Interviewer: What surface does this nanobody cover on its target, the type I-E CRISPR-associated protein Cas6/Cse3/CasE from Nocardiopsaceae?

Designer: Several strands, a short helix and a loop near the C-terminus, mixing hydrophobic and charged side chains. Structures and outcomes here all come from computation, not experiment.

Interviewer: The target sequence is: MKPPEQLWLTRAVLTGAQAAALTRNASHMHRKVMAMFPDGLGDQARRTAGALYRLEPSGPRIQLLVQSGIAPDLTGFDQARTVSLLPLLENLTRGRTVHYRIAANPVKAVPDPADPKKRGTRKALYGAEAEKWWRRKAEQAGLAPDLVSSQRHDLASDPPLTRHKRARHQDPGEEGKAKRLFNSGVRFDGTAEITDPDLLLPALLEGIGRGRSYGLGMLSLAPAGRR

The starting nanobody is: QVQLQESGGGLVQPGGSLRLSCAASGLTDGLNIMSWYRQAPGKERELVATTYSSGSSTQYADSVKGRFTISRDNAKNTVSLQMNSLKPEDTAVYYCNLVKIYLTDIDEYWGQGTQVTVSS

The predicted pose of the binder on its target:
Amino acid sequence: MKPPEQLWLTRAVLTGAQAAALTRNASHMHRKVMAMFPDGLGDQARRTAGALYRLEPSGPRIQLLVQSGIAPDLTGFDQARTVSLLPLLENLTRGRTVHYRIAANPVKAVPDPADPKKRGTRKALYGAEAEKWWRRKAEQAGLAPDLVSSQRHDLASDPPLTRHKRARHQDPGEEGKAKRLFNSGVRFDGTAEITDPDLLLPALLEGIGRGRSYGLGMLSLAPAGRR
Amino acid sequence: QVQLQESGGGLVQPGGSLRLSCAASGLTDGLNIMSWYRQAPGKERELVATTYSSGSSTQYADSVKGRFTISRDNAKNTVSLQMNSLKPEDTAVYYCNLVKIYLTDIDEYWGQGTQVTVSS
């Protein structure tokens, strides 16, 4: 994959009203993010804009982070700024250590117990199983994780892809717990060595895992040391 | 804590040259985008020039293109602005700016400014 000519990172600190609206409904978050980019990008507008995003705490407020291949329009935000991430791409070389952060939807396939040949369900992973999932995904993306920590990502969008599939399993006694179990992402933080920049570049630009339209899968990197 | 210290300002005649320098201290992990801004009396602060950590990408305001050159020495954590063919309208306080990107944090730092006066 060739390095892109543009890559942008936008940070917007949300008002209380914006934060309430965006955390309540993933469709509102997706629409708010896509409004930053031109109309007429077609049916694959998010991919065409190269848009990945995540909500995070920022002190007592909430921030929206957007990575994009098209420079965004900030008119819809009172406190926002955009910077180029091209300097990051210049620093992605084999053997370099990076800090990372990603909120993702770790899952594993669970075969249908009545018929293993039928399409089964997906199980959300947490704790040690989620960290094992992340180490595998990171290795496939050209990173060798050294440090891995994980925590729940409570600002995950509604609905996650896994939640819809799990929610169809409508046991009345388990519906609330199953919905809560599948509505959350996992945030991973740590350090890693770059083992293959040619695998890392597309993973950075395209995102990792499911739920990219719902604010998951954006890989954030920082070089270790001053750059 | 990141701190920026400008130097090199002064009084110069039209057509003259000055070289501003900005030394950064307290830098930590992450990406650093360094810029020069200026503010003339009664006007809003405006971007003059930007350089990235590699030094390979630069941007200039139209009003200074061809006359000003931004450069960066990463070993010394210093950014410089070479200002040639100075005009009275370049008179301003010049500020060093650093935008630090670390994972998802975007932090901004300013120097105290250095006065540049271009007059006969």

Numbering is sequential along each chain. Changed residues are the binder's, and the residues they touch are the target's. Each step is compared with the baseline, the best design so far.

In CDR3, Thr104 hydrogen-bonds to Glu56 and rests against Leu65. How does Thr104Asp rank?

Designer: It is predicted to bind more strongly and becomes the baseline. Aspartate forms salt bridges with Arg54 and Arg101, which probably outweigh repulsion from nearby Glu56.

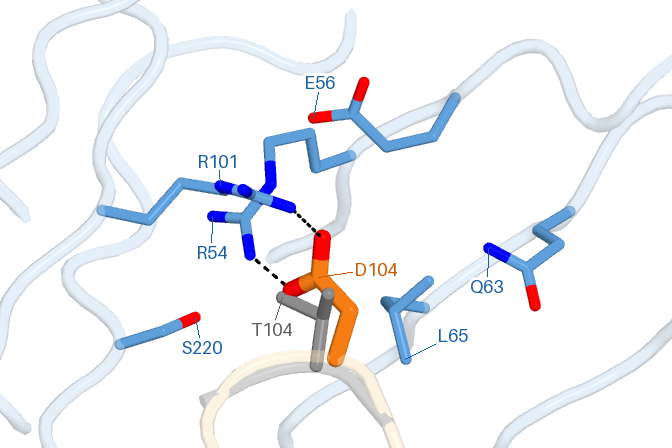
Thr104Asp near target Arg54, Glu56 and Arg101, with the old side chain gray, the new orange and target residues blue. Only one of the repeated predictions is pictured each time, with dashes for its possible hydrogen bonds; the text follows the consensus of the predictions, so the two can differ.

Interviewer: Its neighbor Leu103 nestles against His99, Tyr100, Arg101 and Ser220 through Ala222. How does Leu103Glu fare with Asp104Met?

Designer: It probably falls far short, and no reliable pose emerges. Burying a charge while removing salt bridges could explain that.

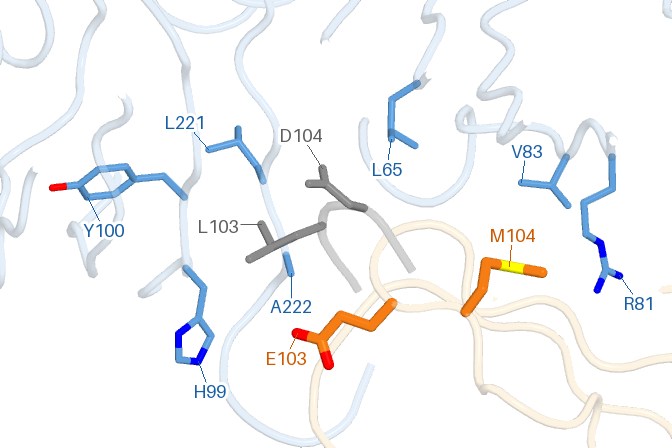
Leu103Glu and Asp104Met overlaid on the earlier pose, near target Leu65, Tyr100 and Leu221.

Interviewer: In CDR1, Leu31 touches Pro87, Leu88 and Pro223, and Ile33 touches Pro87. Do Leu31Met and Ile33Met gain binding?

Designer: No, the predicted loss is large. Met31 trades Pro223 for Leu85, Met33 moves to Val83, and binder Asp29 leaves target His99. The methionines may reseat the loop.

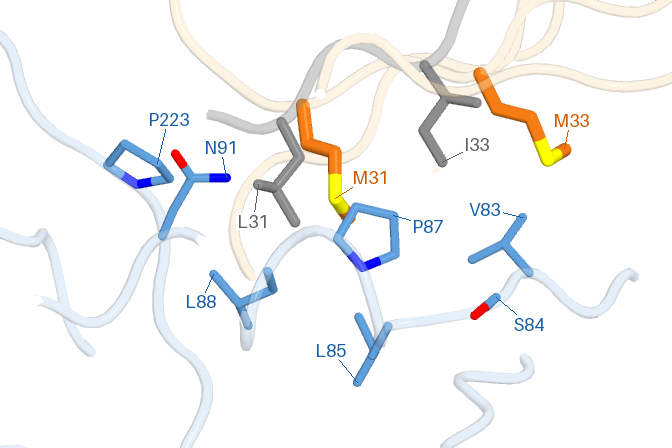
Leu31Met and Ile33Met near target Val83, Leu85 and Pro87.

Interviewer: Gly30 in CDR1 makes a backbone hydrogen bond with Pro223. Is Gly30Gln harmful, together with Leu103His in Leu103's pocket?

Designer: Yes, likely very harmful. Gln30 loses that bond and only grazes Arg226. His103 adds backbone hydrogen bonds but loses Ala222. Either change could be responsible.

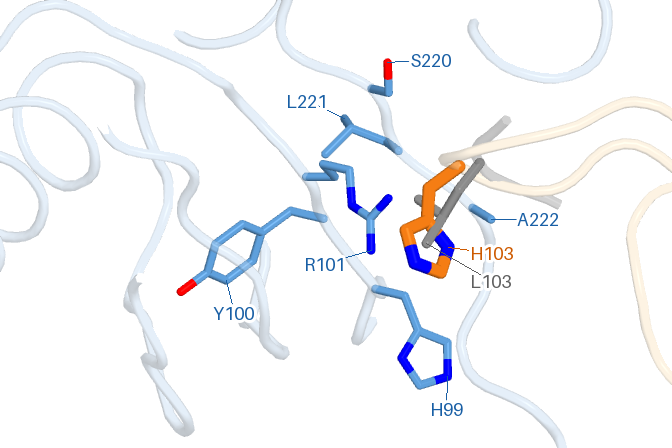
Leu103His near target His99, Tyr100 and Leu221.

Interviewer: Ser56 in CDR2 brushes Glu90, while Ile106 in CDR3 lies on Leu9, Arg11, Arg81 and Val83. Which binds better, the baseline or Ser56Lys with Ile106Tyr?

Designer: The baseline, by a wide predicted margin. The variant has no dependable pose. Tyrosine may be too bulky for that strand surface, though the lysine could also contribute.

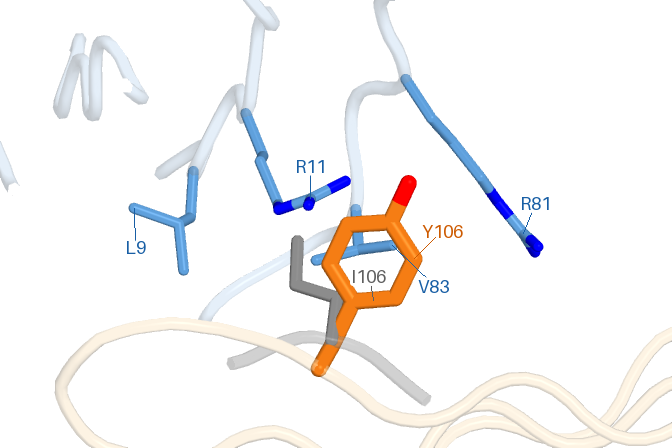
Ile106Tyr near target Leu9, Arg11, Arg81 and Val83.

Interviewer: Ile101 in CDR3 sits against Val83 and Leu85. What does Ile101Tyr do?

Designer: It probably underperforms badly. Tyrosine keeps both contacts and hydrogen-bonds to the Ser84 backbone, but binder Asp29 loses target His99 and Ala224. The larger ring may displace neighboring CDR1.

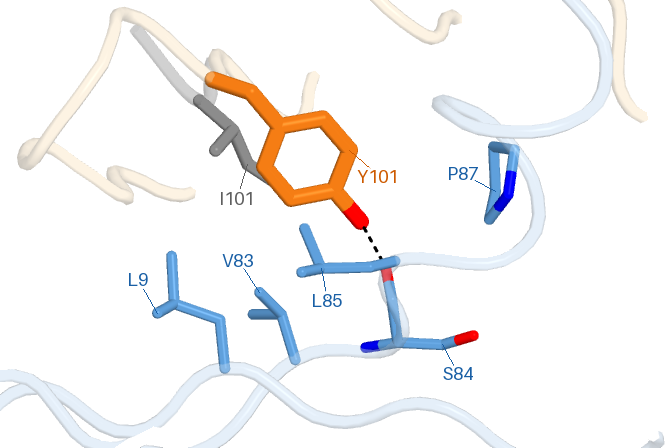
Ile101Tyr near target Val83, Ser84 and Leu85.

Interviewer: Val99 in CDR3 only skims Arg81 and Val83. Is Val99Glu a gain?

Designer: No, predicted binding drops despite a new salt bridge with Arg81. Binder Glu108 already pairs with that arginine, so a second acid may add little while being costly to desolvate.

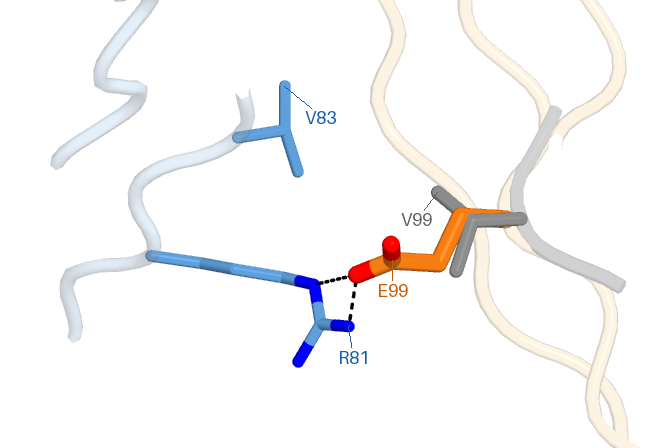
Val99Glu near target Arg81 and Val83.

Interviewer: Tyr52 in CDR2 rests on Pro87, and Gly30 has its bond to Pro223. Would Gly30Ile with Tyr52Val hurt?

Designer: Yes, severely in the prediction, leaving no trustworthy pose. A branched residue may distort the loop at glycine's position, and valine offers proline less surface than a ring does.

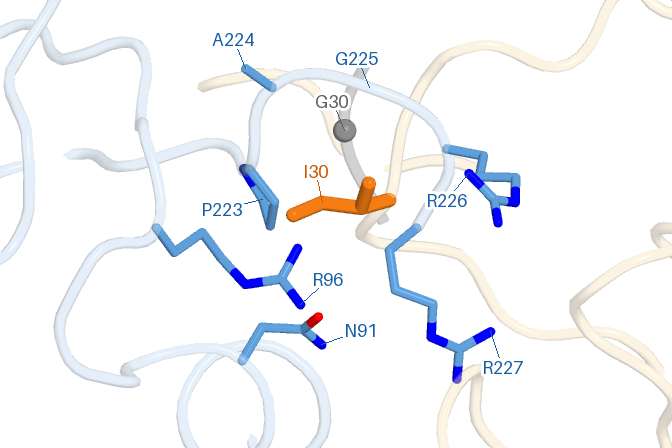
Gly30Ile overlaid on the earlier pose, near target Pro223, Ala224 and Gly225.

Interviewer: How does Ile33Phe rank, given isoleucine's contact with Pro87?

Designer: The baseline appears stronger. Phenylalanine keeps Pro87 and adds Val83, but binder Ser57 loses its hydrogen bond to Glu90. The extra bulk may nudge CDR2.

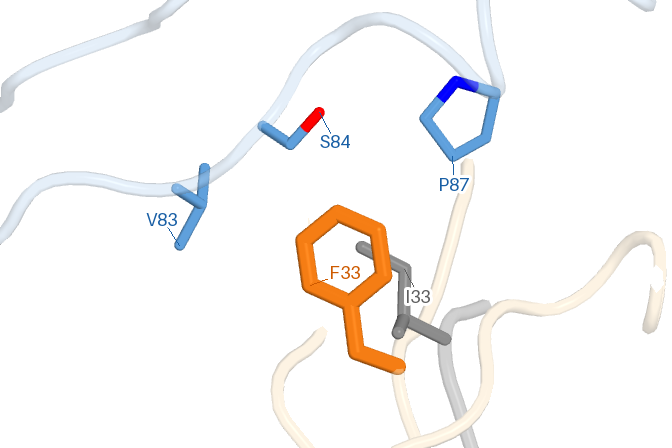
Ile33Phe near target Val83 and Pro87.

Interviewer: Gly30 and Leu31 both touch Pro223, and the leucine also meets Pro87 and Leu88. How do Gly30Arg and Leu31Ser perform?

Designer: Probably far worse. The pose shifts, and Arg30 lies against Arg226 and Arg227. Ser31 hydrogen-bonds to the Pro223 backbone but gives up hydrophobic packing. That loss and the like charges are both plausible causes.

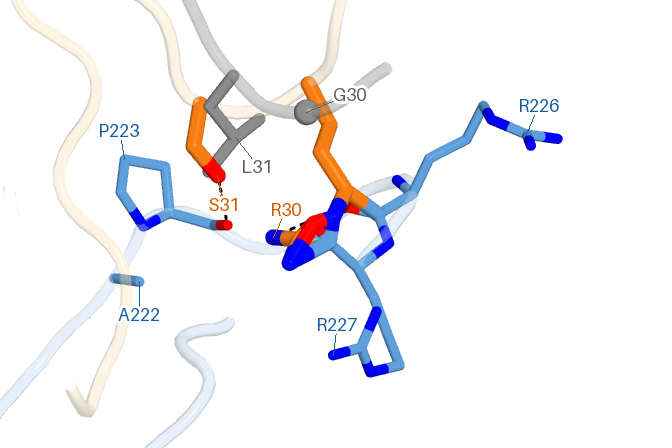
Gly30Arg and Leu31Ser near target Pro223, Arg226 and Arg227, with the old binder overlaid on the new pose.

Interviewer: Ser54 in CDR2 has no lasting contact on the baseline, and Ile101 touches Val83 and Leu85. Do Ser54Val and Ile101Val gain binding?

Designer: Yes, a gain is predicted, and both carry forward. Val54 packs against Pro87, Asn91 and Pro223, while Val101 only grazes Leu9 and Val83. Binder Ile33 reaches Val83, and Ser56 makes a backbone hydrogen bond with Glu90. New hydrophobic packing or reduced crowding could explain it.

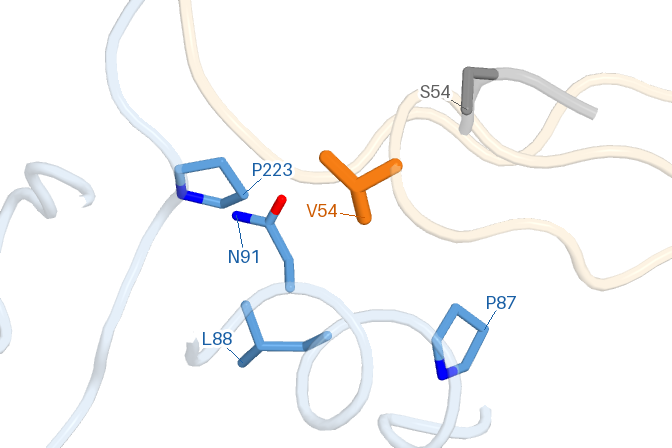
Ser54Val near target Pro87, Asn91 and Pro223, with the old binder overlaid on the new pose.

Interviewer: Tyr52 still rests on Pro87. Is Tyr52Phe harmful?

Designer: Yes, likely so. Phenylalanine retains Pro87, so the contacts don't explain why the hydroxyl matters.

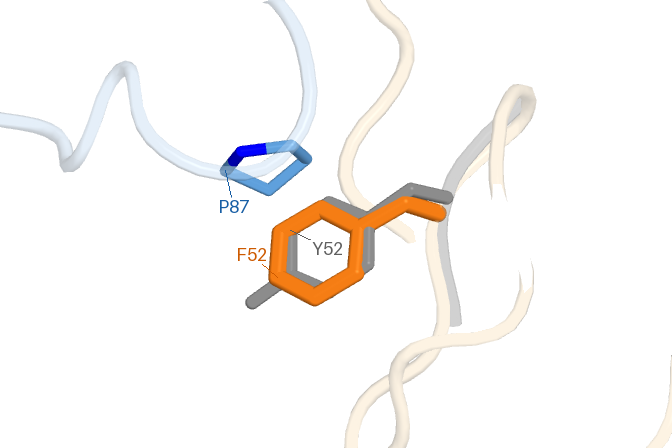
Tyr52Phe beside target Pro87.

Interviewer: Tyr102 in CDR3 hydrogen-bonds to His99 and touches Ala222. How does Tyr102Leu rank alongside Tyr52Lys, opposite Pro87?

Designer: The baseline is expected to bind more strongly. The pose moves, Lys52 merely brushes Glu90, and Leu102 finds no stable partner. Losing both rings' packing probably costs binding.

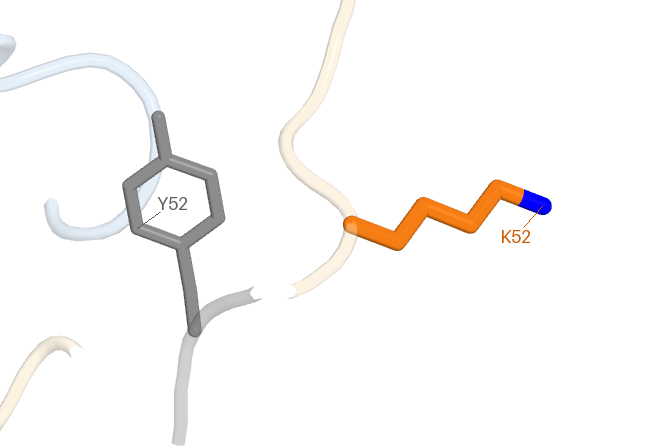
Tyr52Lys with the old binder overlaid on the new pose and no target residue near enough to draw.

Interviewer: Leu31 now only skims Ser84, Leu85, Pro87 and Pro223, while Glu108 in CDR3 pairs with Arg81. What about Leu31Tyr with Glu108Asp?

Designer: It probably outperforms the baseline, and replaces it. Tyr31 packs against Leu85, Pro87 and Leu88 and hydrogen-bonds to the Ser84 backbone. Asp108 keeps the salt bridge. Binder Asp105 gains one with Arg11, while Asp104 loses its bridge to Arg54. The ring may fill a loose spot, but neither change appears alone.

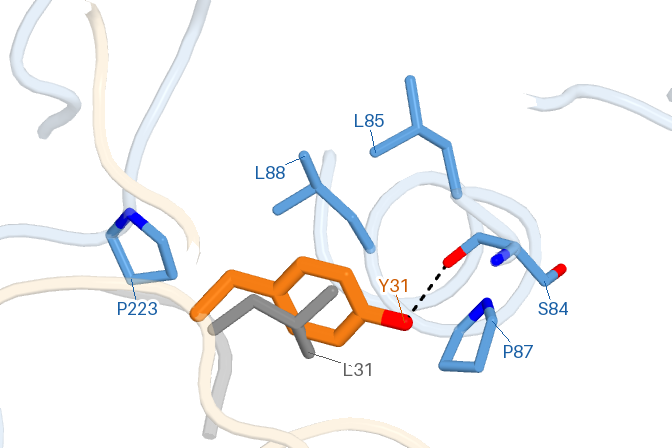
Leu31Tyr near target Ser84, Leu85, Pro87 and Leu88.

Interviewer: Val54 touches Pro87 and Asn91. Leu103 occupies its pocket, with a backbone hydrogen bond to target Arg54. Are Val54Asn and Leu103Gln a gain?

Designer: No, modelled binding falls sharply. Asn54 hydrogen-bonds to the Pro87 backbone but loses Asn91, and Gln103 loses Ala222. Polar amides may suit these packing sites poorly.

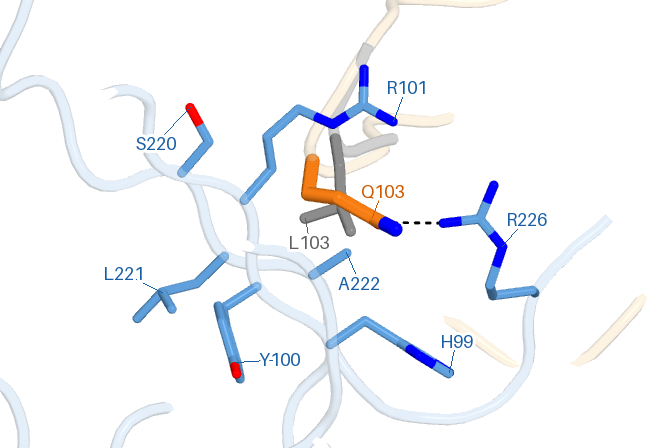
Leu103Gln near target Tyr100, Leu221 and Ala222.

Interviewer: At the Pro87 contact and that same pocket, are Tyr52Arg and Leu103Ile harmful?

Designer: Yes, likely very harmful. Arg52 still touches Pro87, but Ile103 loses Leu221 and Ala222. Leucine's shape may matter as well as its hydrophobicity, although the arginine clouds that reading.

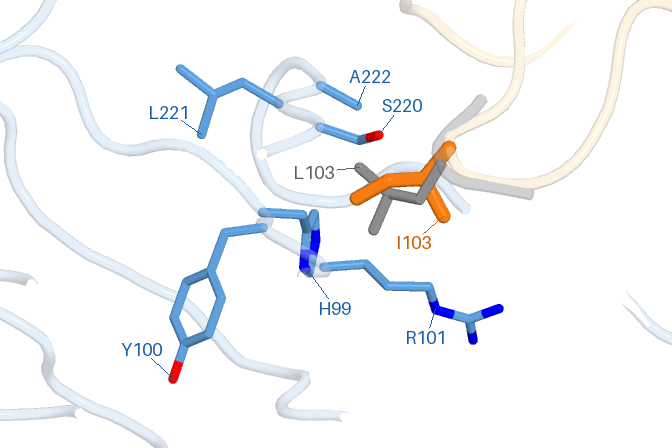
Leu103Ile near target Tyr100, Leu221 and Ala222.

Interviewer: Asp29 in CDR1 hydrogen-bonds to His99 and the Gly225 backbone, and Ser56 bonds through its backbone to Glu90. Which is stronger, the baseline or Asp29Asn with Ser56Gly?

Designer: Neither; they look equivalent in the prediction, so the baseline stays. Asn29 has no lasting contact, and Gly56 hardly reaches Glu90. Binder Asp104 regains a salt bridge with Arg101, which may compensate.

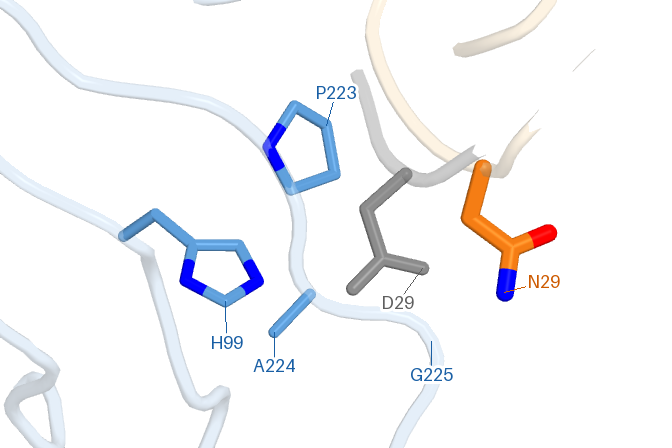
Asp29Asn near target His99, Ala224 and Gly225.

Interviewer: Which design is best overall?

Designer: The one carrying Leu31Tyr, Ser54Val, Ile101Val, Thr104Asp and Glu108Asp. It is predicted to bind far better than the start, with a confidently modelled interface.

Its sequence is: QVQLQESGGGLVQPGGSLRLSCAASGLTDGYNIMSWYRQAPGKERELVATTYSVGSSTQYADSVKGRFTISRDNAKNTVSLQMNSLKPEDTAVYYCNLVKVYLDDIDDYWGQGTQVTVSS

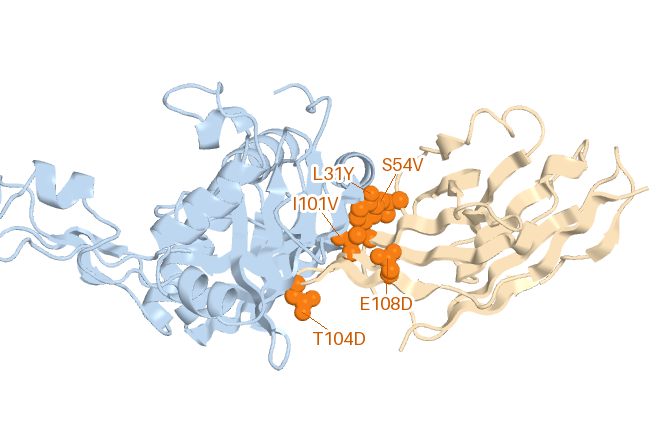
The final complex, with the target pale blue, the binder pale orange and side chains differing from the start as orange spheres.

Interviewer: What does this target want from a binder?

Designer: The predictions favor hydrophobic packing with well-placed acids. Around target Pro87, that means binder Tyr31, Ile33, Tyr52 and Val54. Across the strands, it means Leu103 in the pocket by target Tyr100 and Leu221, Tyr102 beside it, and Ile106 over target Leu9 and Val83. Binder Asp105 and Asp108 pair with target Arg11 and Arg81. Aspartate is also favored over threonine at binder position 104, though its salt bridges come and go.

The predictions argue against large rings at binder positions 33 and 101, another acid at 99, and even phenylalanine at 52. Binder Gly30 and Leu103 look worth keeping, although their replacements always come with a second change. An added hydrogen bond or salt bridge alone does not guarantee a predicted gain.